Designing a minibinder against YbeY

The target is endoribonuclease YbeY from Legionellales: MPITHNSPHYIDVQNQSDPIDIAEKDFNDWANTTLQTLKCAPAELSLCIVDASTIQTLNHTYRQQDKPTNVLAFPSELPDYVALEYRFLGDVILCAEVIYREAQEFNKPLDAHWAHIVVHGILHLLGFDHINDEDAKRMQAQEIIILDILGFASPYLHEDTYIE

The starting binder is: MEEEIREVRERMERLRERIKALKKALKEVEEDDEDGGGDGDSSAETYMLYLFQIEQAEIKYEELYRRYQKLIRKMREQ

The predicted pose of the binder on its target:
């Protein structure tokens, strides 16, 4: 059972796009479970839902790829000596249109796909990557553990071309 | 309603402190570039990252401010 009511973490959820079928509570549950499973010190992070044109512009500007993507993670670069009450981990930018389309294409339940993408983005804020096979397996193992706690099946049971 | 007003105020204050920290960090990156001490590509990416994160924090702050004003007006109308 997720412990979300008195979590020491603060999750800023902002929808800058059309309304979506995922409630703010779900985003909070997913983010808090991720941080609690990894035993993070009290932290803040931002989850921002944007439209396809906005995420395409961000992807072009910051990743030199002029196309929409499902998620972008922007870790904080604030120095460790900055004395904020809660450490700011960064921003996860999410595109509802792409996530919806992928859920349809891969025959995944919409909520399960959203949860996977959110967990994936937060793990990037925490320093996980998938640059090589060993790093990818370590990151995937964490995703599977967290999603299982949330009640979702492993996203890696079928061939999946999804790579950040 | 009083609990919601308090919560919104606390979130706004945390954002204000985050924005201040990001702006200070942004200024430090600008000063390092002027001295020629940094890696040009890495400094540019860090500069743009700080600008982006400041912008997102300010957008969220404004959203919360509008919510705060609405809550205060409703309280006065009781």
């Amino acid at each position: 059972m997720p412990i979300t009511h008195n979590s020491p973490h603060y999750i800023d959820v902002q929808n800058q796009s059309d309304p979506i079928d995922i409630a703010e509570k779900d985003f909070n549950d997913w983010a808090n479970t991720t941080l609690q499973t990894l035993k993070c010190a009290p932290a803040e992070l931002s989850l921002c839902i944007v439209d396809a044109s906005t995420i395409q512009t961000l992807n072009h500007t910051y990743r030199q790829q002029d196309k929409p993507t499902n998620v972008l993670a922007f870790p904080s670069e604030l120095p460790d000596y900055v004395a904020l009450e809660y450490r700011f981990l960064g921003d996860v930018i999410l595109c509802a249109e792409v996530i919806y389309r992928e859920a349809q294409e891969f025959n995944k339940p919409l909520d399960a796909h959203w949860a996977h993408i959110v967990v994936h983005g937060i793990l990037h804020l925490l320093g996980f990557d998938h640059i090589n096979d060993e790093d990818a397996k370590r990151m995937q193992a964490q995703e599977i553990i967290i999603l299982d706690i949330l009640g979702f099946a492993s996203p890696y049971l079928h061939e999946d071309t999804y790579i950040e | 309603m009083e609990e919601e007003i308090r919560e919104v105020r606390e979130r706004m204050e945390r954002l204000r402190e985050r924005i201040k920290a990001l702006k200070k960090a942004l200024k430090e990156v600008e000063e390092d570039d002027e001295d020629g001490g940094g890696d040009g590509d890495s400094s540019a990416e860090t500069y743009m990252l700080y600008l982006f994160q400041i912008e997102q924090a300010e957008i969220k702050y404004e959203e919360l401010y509008r919510r705060y004003q609405k809550l205060i007006r409703k309280m006065r109308e009781q």

All structures and outcomes here come from computer models, and none has been checked by experiment.

On the binder's first helix, R18 forms salt bridges with target D12 and E44 and lies against F88. On its second, M48 rests on target Y62. What does R18L/M48Y do?

Result: The pair is predicted to be deleterious. L18 still meets F88 but cannot pair with the acids, while Y48 keeps only a backbone hydrogen bond to Y62. Either loss could be responsible.

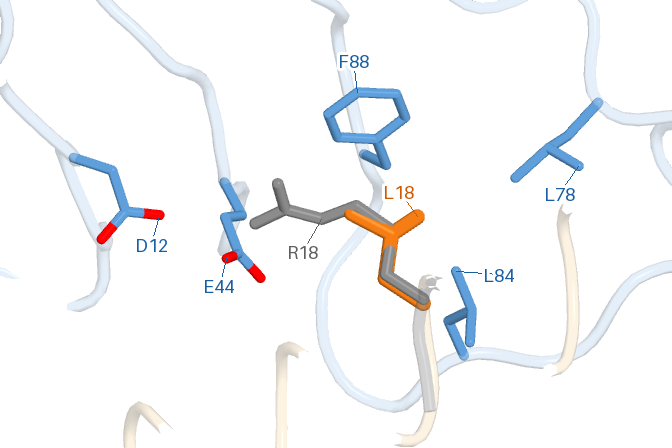
R18L near target D12, E44 and F88, with the old side chain gray, the new one orange and target residues blue. Here and below, any dashes link polar atoms that lie close in one sampled model; the text follows the consensus of the predictions, so the two can differ.

Binder F52 sits among target L58, Y62, F74, D91 and I93. How does F52D fare?

Result: It is expected to hurt badly, and the model no longer places the binder with confidence. Aspartate probably leaves this largely hydrophobic pocket unfilled while bringing negative charge close to D91.

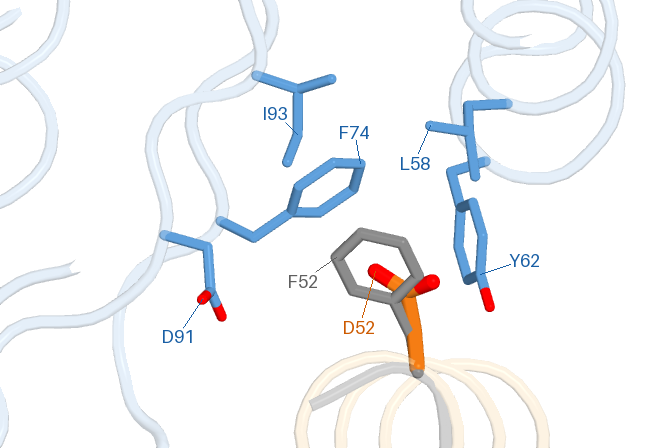
F52D laid onto the earlier design's pose, with target L58, Y62, F74, D91 and I93.

Binder Q56 hydrogen-bonds to target Q16. What follows from Q56V?

Result: This substitution is predicted to be beneficial, and the variant becomes the baseline. The bond to Q16 gives way to a backbone hydrogen bond with target Q14. A compact, nonpolar side chain may let the helix settle more comfortably against the target's strands.

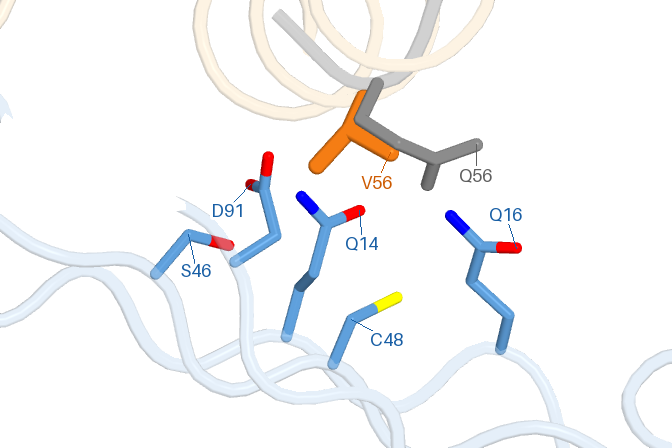
Q56V with target Q14, Q16, S46, C48 and D91.

Binder E10 only grazes target Y10, and binder L22 leans on target L78. What about E10Q/L22F?

Result: A strongly deleterious effect is predicted. Q10 finds no stable partner, while F22 spreads across target S76, L78 and F88. Binder R18 loses its salt bridge to D12, and V56 its bond to Q14. The larger ring may shift the binder, though the two substitutions cannot be separated.

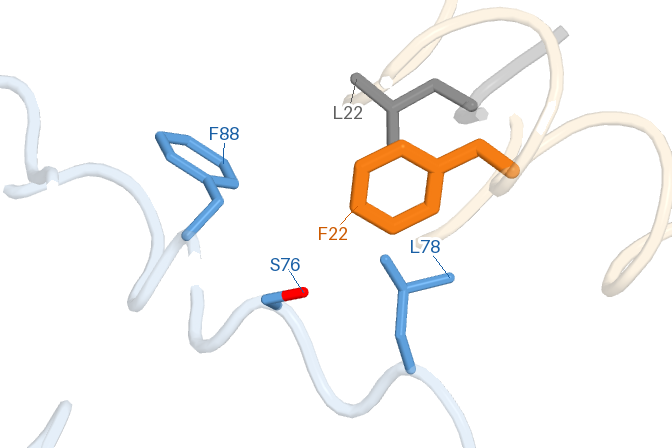
L22F with target S76, L78 and F88.

Suppose the same leucine, against target L78, takes a charge. How does L22E compare?

Result: It is expected to hurt. E22 still touches L78, but binder R18 again loses its bridge to D12. A carboxylate is probably a poor neighbor for this nonpolar patch.

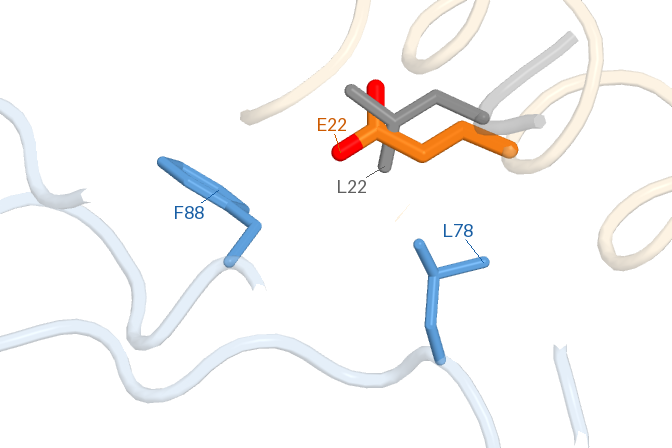
L22E with target L78 and F88.

Binder R14 lies against target Y10 and Y86, and binder L49 against target F74 and E77. What happens with R14I/L49A?

Result: The variant is predicted to be highly deleterious, with no reliable bound arrangement. Shortening a contact residue on each helix may remove too much support at once.

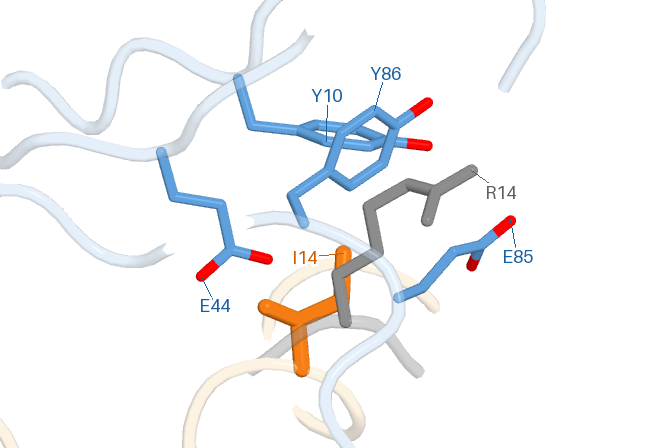
R14I with target Y10, E44, E85 and Y86.

Now take that arginine alone, beside target Y10 and Y86. What does R14K do?

Result: Even this conservative substitution is expected to hurt. K14 keeps both tyrosine contacts and adds a salt bridge to target E85, while binder R11 gains one to E44. These contacts do not explain the decline.

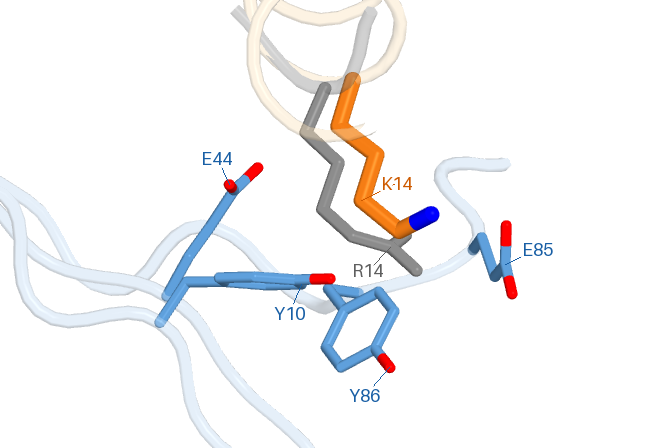
R14K with target Y10, E44, E85 and Y86.

Binder L49 touches target F74 and E77, while binder I59 just brushes target Q14 and Q16. How does L49V/I59S fare?

Result: The pair is expected to help, and both substitutions join Q56V in the baseline. V49 makes only light contacts, but S59 hydrogen-bonds to both glutamines, and binder T46 now meets target E77. A small hydroxyl plausibly suits those amides, although neither substitution is tried alone.

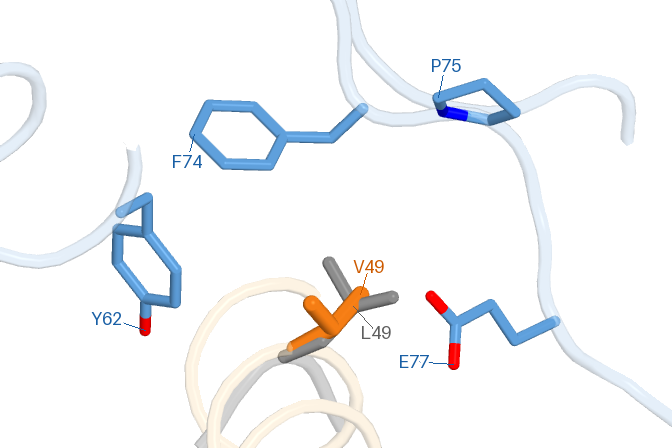
L49V with target Y62, F74, P75 and E77.

In this baseline, binder R14 hydrogen-bonds to target Y10 and touches E44 and Y86. Binder Y50 lies on target E77 and L78, bonding to the E77 backbone. What comes of R14N/Y50L?

Result: The prediction is neutral, so the baseline stands. N14 hydrogen-bonds to E44, L50 stays on E77, and binder Q53 gains a bond to the backbone of target P75. New contacts may offset those lost.

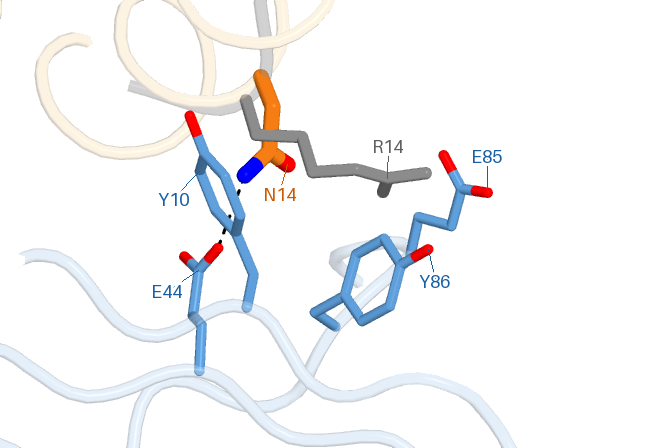
R14N with target Y10, E44, E85 and Y86.

Binder V56 has a backbone hydrogen bond to target Q14. What does one more carbon, V56I, do?

Result: It is predicted to be neutral and is not kept. I56 retains the bond and reaches target D91. There seems to be room for the carbon, but little reward for placing it beside an acid.

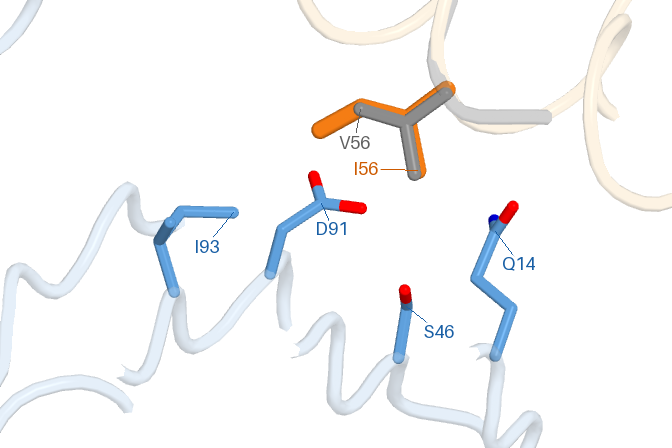
V56I with target Q14, S46, D91 and I93.

Binder K60 rests on target D12 and Q14 and hydrogen-bonds to the V13 backbone. What about K60N?

Result: Little change is expected, and lysine stays. N60 hydrogen-bonds to Q14, while binder V56 loses its own bond to that residue. Neither the lysine's charge nor that V56 bond appears essential.

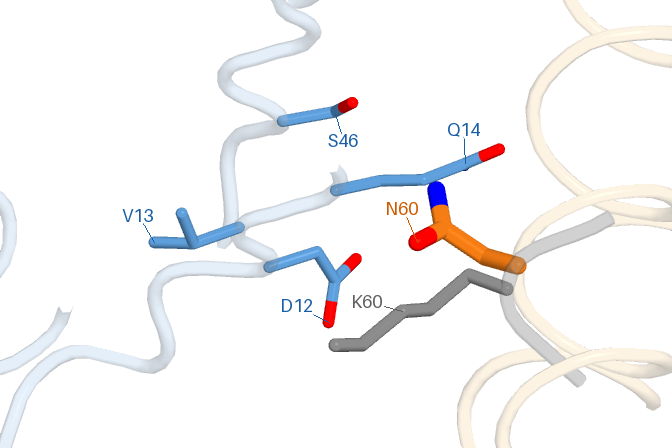
K60N with target D12, V13, Q14 and S46.

Binder R14 contacts target Y10, E44 and Y86, and binder V56 bonds to target Q14. How does R14L/V56H compare?

Result: The combination is predicted to be deleterious. L14 lies against Y10, E85 and Y86 without a hydrogen bond. H56 keeps the Q14 bond and reaches target C48, but binder S59 loses its bond to Q16 and T46 its bond to E77. Lost polarity at 14 or added bulk at 56 could account for this.

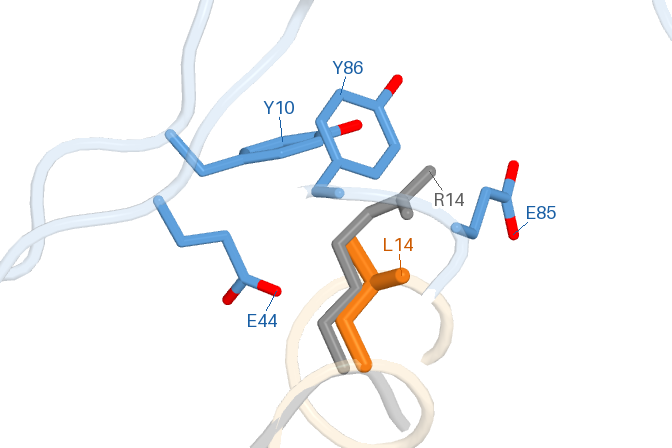
R14L with target Y10, E44, E85 and Y86.

Binder Q53 hydrogen-bonds to target D91 and the F74 backbone, and touches F88. With R14 again starting against target Y10, E44 and Y86, what does R14I/Q53M do?

Result: This variant is expected to hurt. I14 touches only Y10, and M53 rests on target F74 and S76 without either hydrogen bond. Methionine cannot replace an amide's hydrogen bonding, a likely cost, though I14 may share the blame.

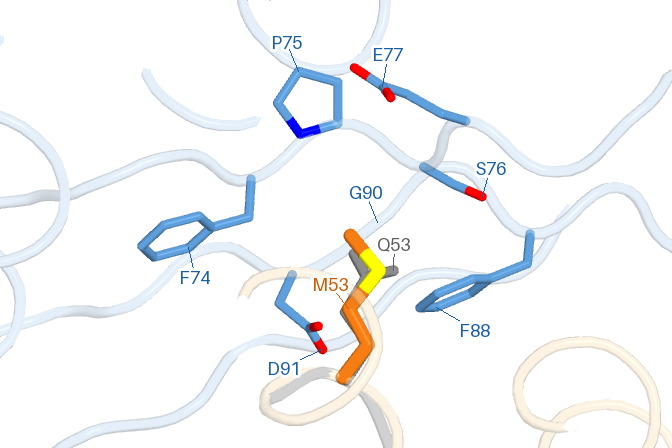
Q53M with target F74, S76, F88 and D91.

Binder L15 scarcely reaches target D12, and binder L22 sits on target L78. What follows from L15F/L22Y?

Result: The pair is expected to hurt severely. F15 presses on D12, while Y22 hydrogen-bonds to target S76 and contacts L78 and F88. Meanwhile binder T46 loses E77, and R14 loses E44. As with F22, a ring here may gain local contacts at the expense of overall fit, but F15 beside an acid is also suspect.

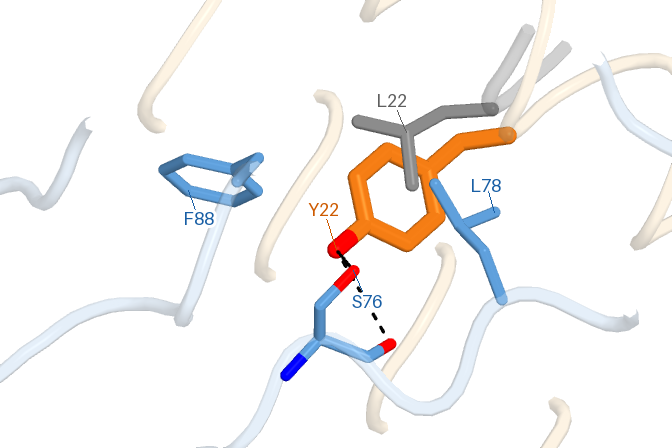
L22Y with target S76, L78 and F88.

Binder F52 nestles against target L58, F74 and I93, with V56 bonded to target Q14 one turn away. How does F52Y/V56Y fare?

Result: A large deleterious effect is predicted. Y52 keeps the pocket contacts and adds D91. Y56 hydrogen-bonds to target D12 and touches Q14, S46 and C48, but binder S59 loses its bond to Q16, as it does alongside H56. Crowding at 56 or a buried hydroxyl at 52 may outweigh the added contacts.

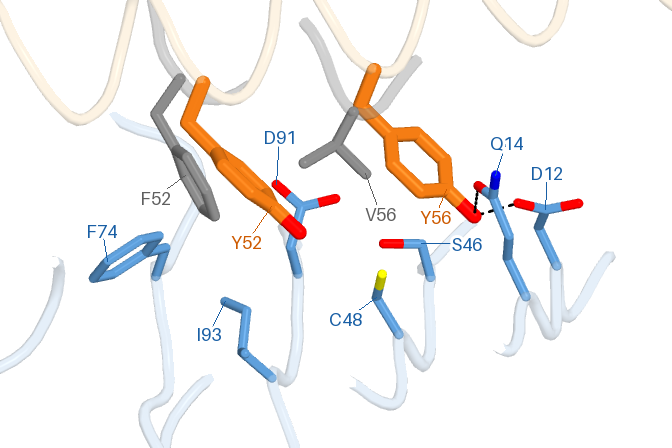
F52Y/V56Y with target D12, Q14, S46, C48, F74, D91 and I93.

Binder Y50 covers target E77 and L78, while binder K60 meets target D12, V13 and Q14. What happens with Y50F/K60G?

Result: The pair is predicted to be neutral and is set aside. F50 keeps the packing without the hydrogen bond to E77, and G60 hardly touches Q14. The hydroxyl and the lysine side chain seem dispensable, though binder R11's new salt bridge to target E24 may compensate.

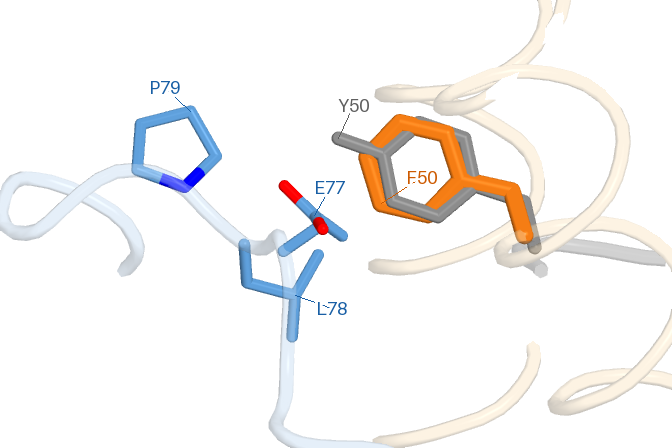
Y50F with target E77, L78 and P79.

Start from those same contacts, binder Y50 on target E77 and L78, and K60 on target D12, V13 and Q14. What does Y50L/K60Y do?

Result: It is predicted to be beneficial, and both substitutions enter the baseline. L50 rests on E77, and Y60 lies over D12 and Q14. Binder V49 now meets target F74, while Q53 leaves F88 and adds hydrogen bonds to the backbones of P75 and E77. The smaller leucine may let Q53 approach this loop while the tyrosine covers the strand. Y50L also appears in a neutral pair, so the gain cannot be assigned to it alone.

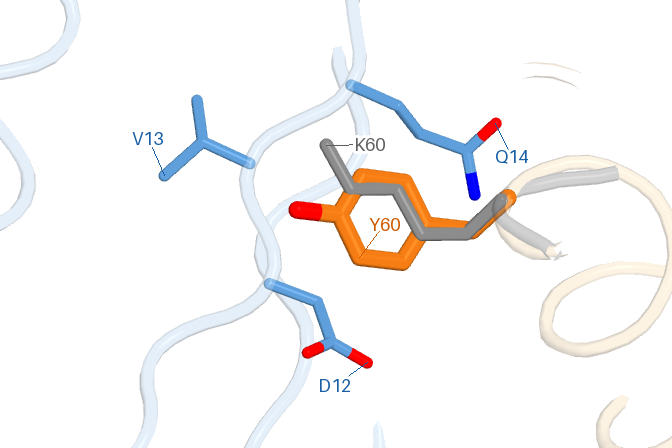
K60Y with target D12, V13 and Q14.

Binder G40 has no lasting contact with the target. What about G40D?

Result: No appreciable effect is predicted, and glycine stays. D40 also finds no partner, probably because it lies away from the interface.

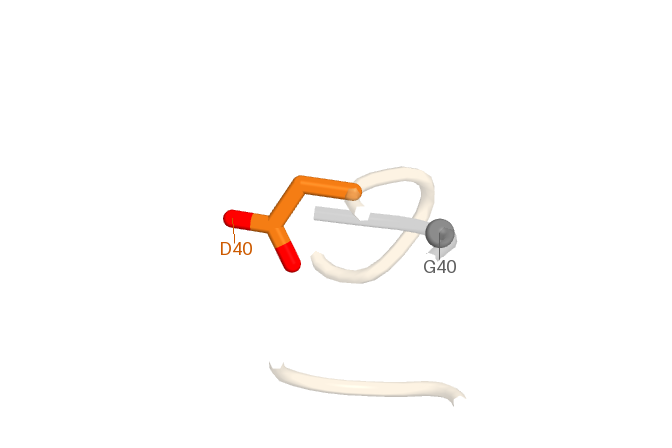
G40D, with no target residue close enough to be drawn.

The best design overall carries L49V/Y50L/Q56V/I59S/K60Y. It is predicted to be far better than the start, with a confidently modelled interface. Its sequence is: MEEEIREVRERMERLRERIKALKKALKEVEEDDEDGGGDGDSSAETYMVLLFQIEVAESYYEELYRRYQKLIRKMREQ

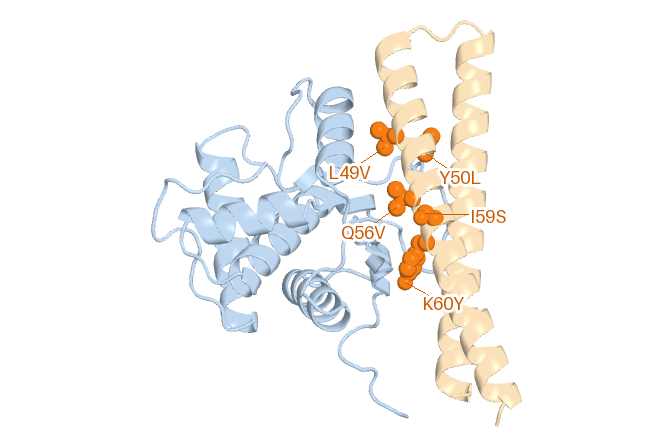
The final complex, with the target pale blue, the binder pale orange and the side chains that differ from the start as orange spheres.

What does this target want from a binder? On the second helix, the predictions favor phenylalanine at 52 in the hydrophobic pocket of target L58, F74 and I93, and glutamine at 53 bonding to target D91 and the nearby backbone. They favor valine or isoleucine at 56 and, as paired changes, valine at 49 with serine at 59, and leucine at 50 with tyrosine at 60. The serine and tyrosine face the target surface around D12, Q14 and Q16.

On the first helix, they favor keeping arginine at 18 for target D12 and E44, and leucine at 22 for target L78. Arginine is the best-supported choice at 14, beside target Y10 and Y86, although asparagine is tolerated in one pair.

The predictions argue against an acid at 22 or 52. Less certainly, since these come in pairs, they disfavor rings at 22 or 56 and nonpolar replacements at 14, 18 or 53. Throughout, a new contact is a poor guide unless the rest of the interface is considered with it.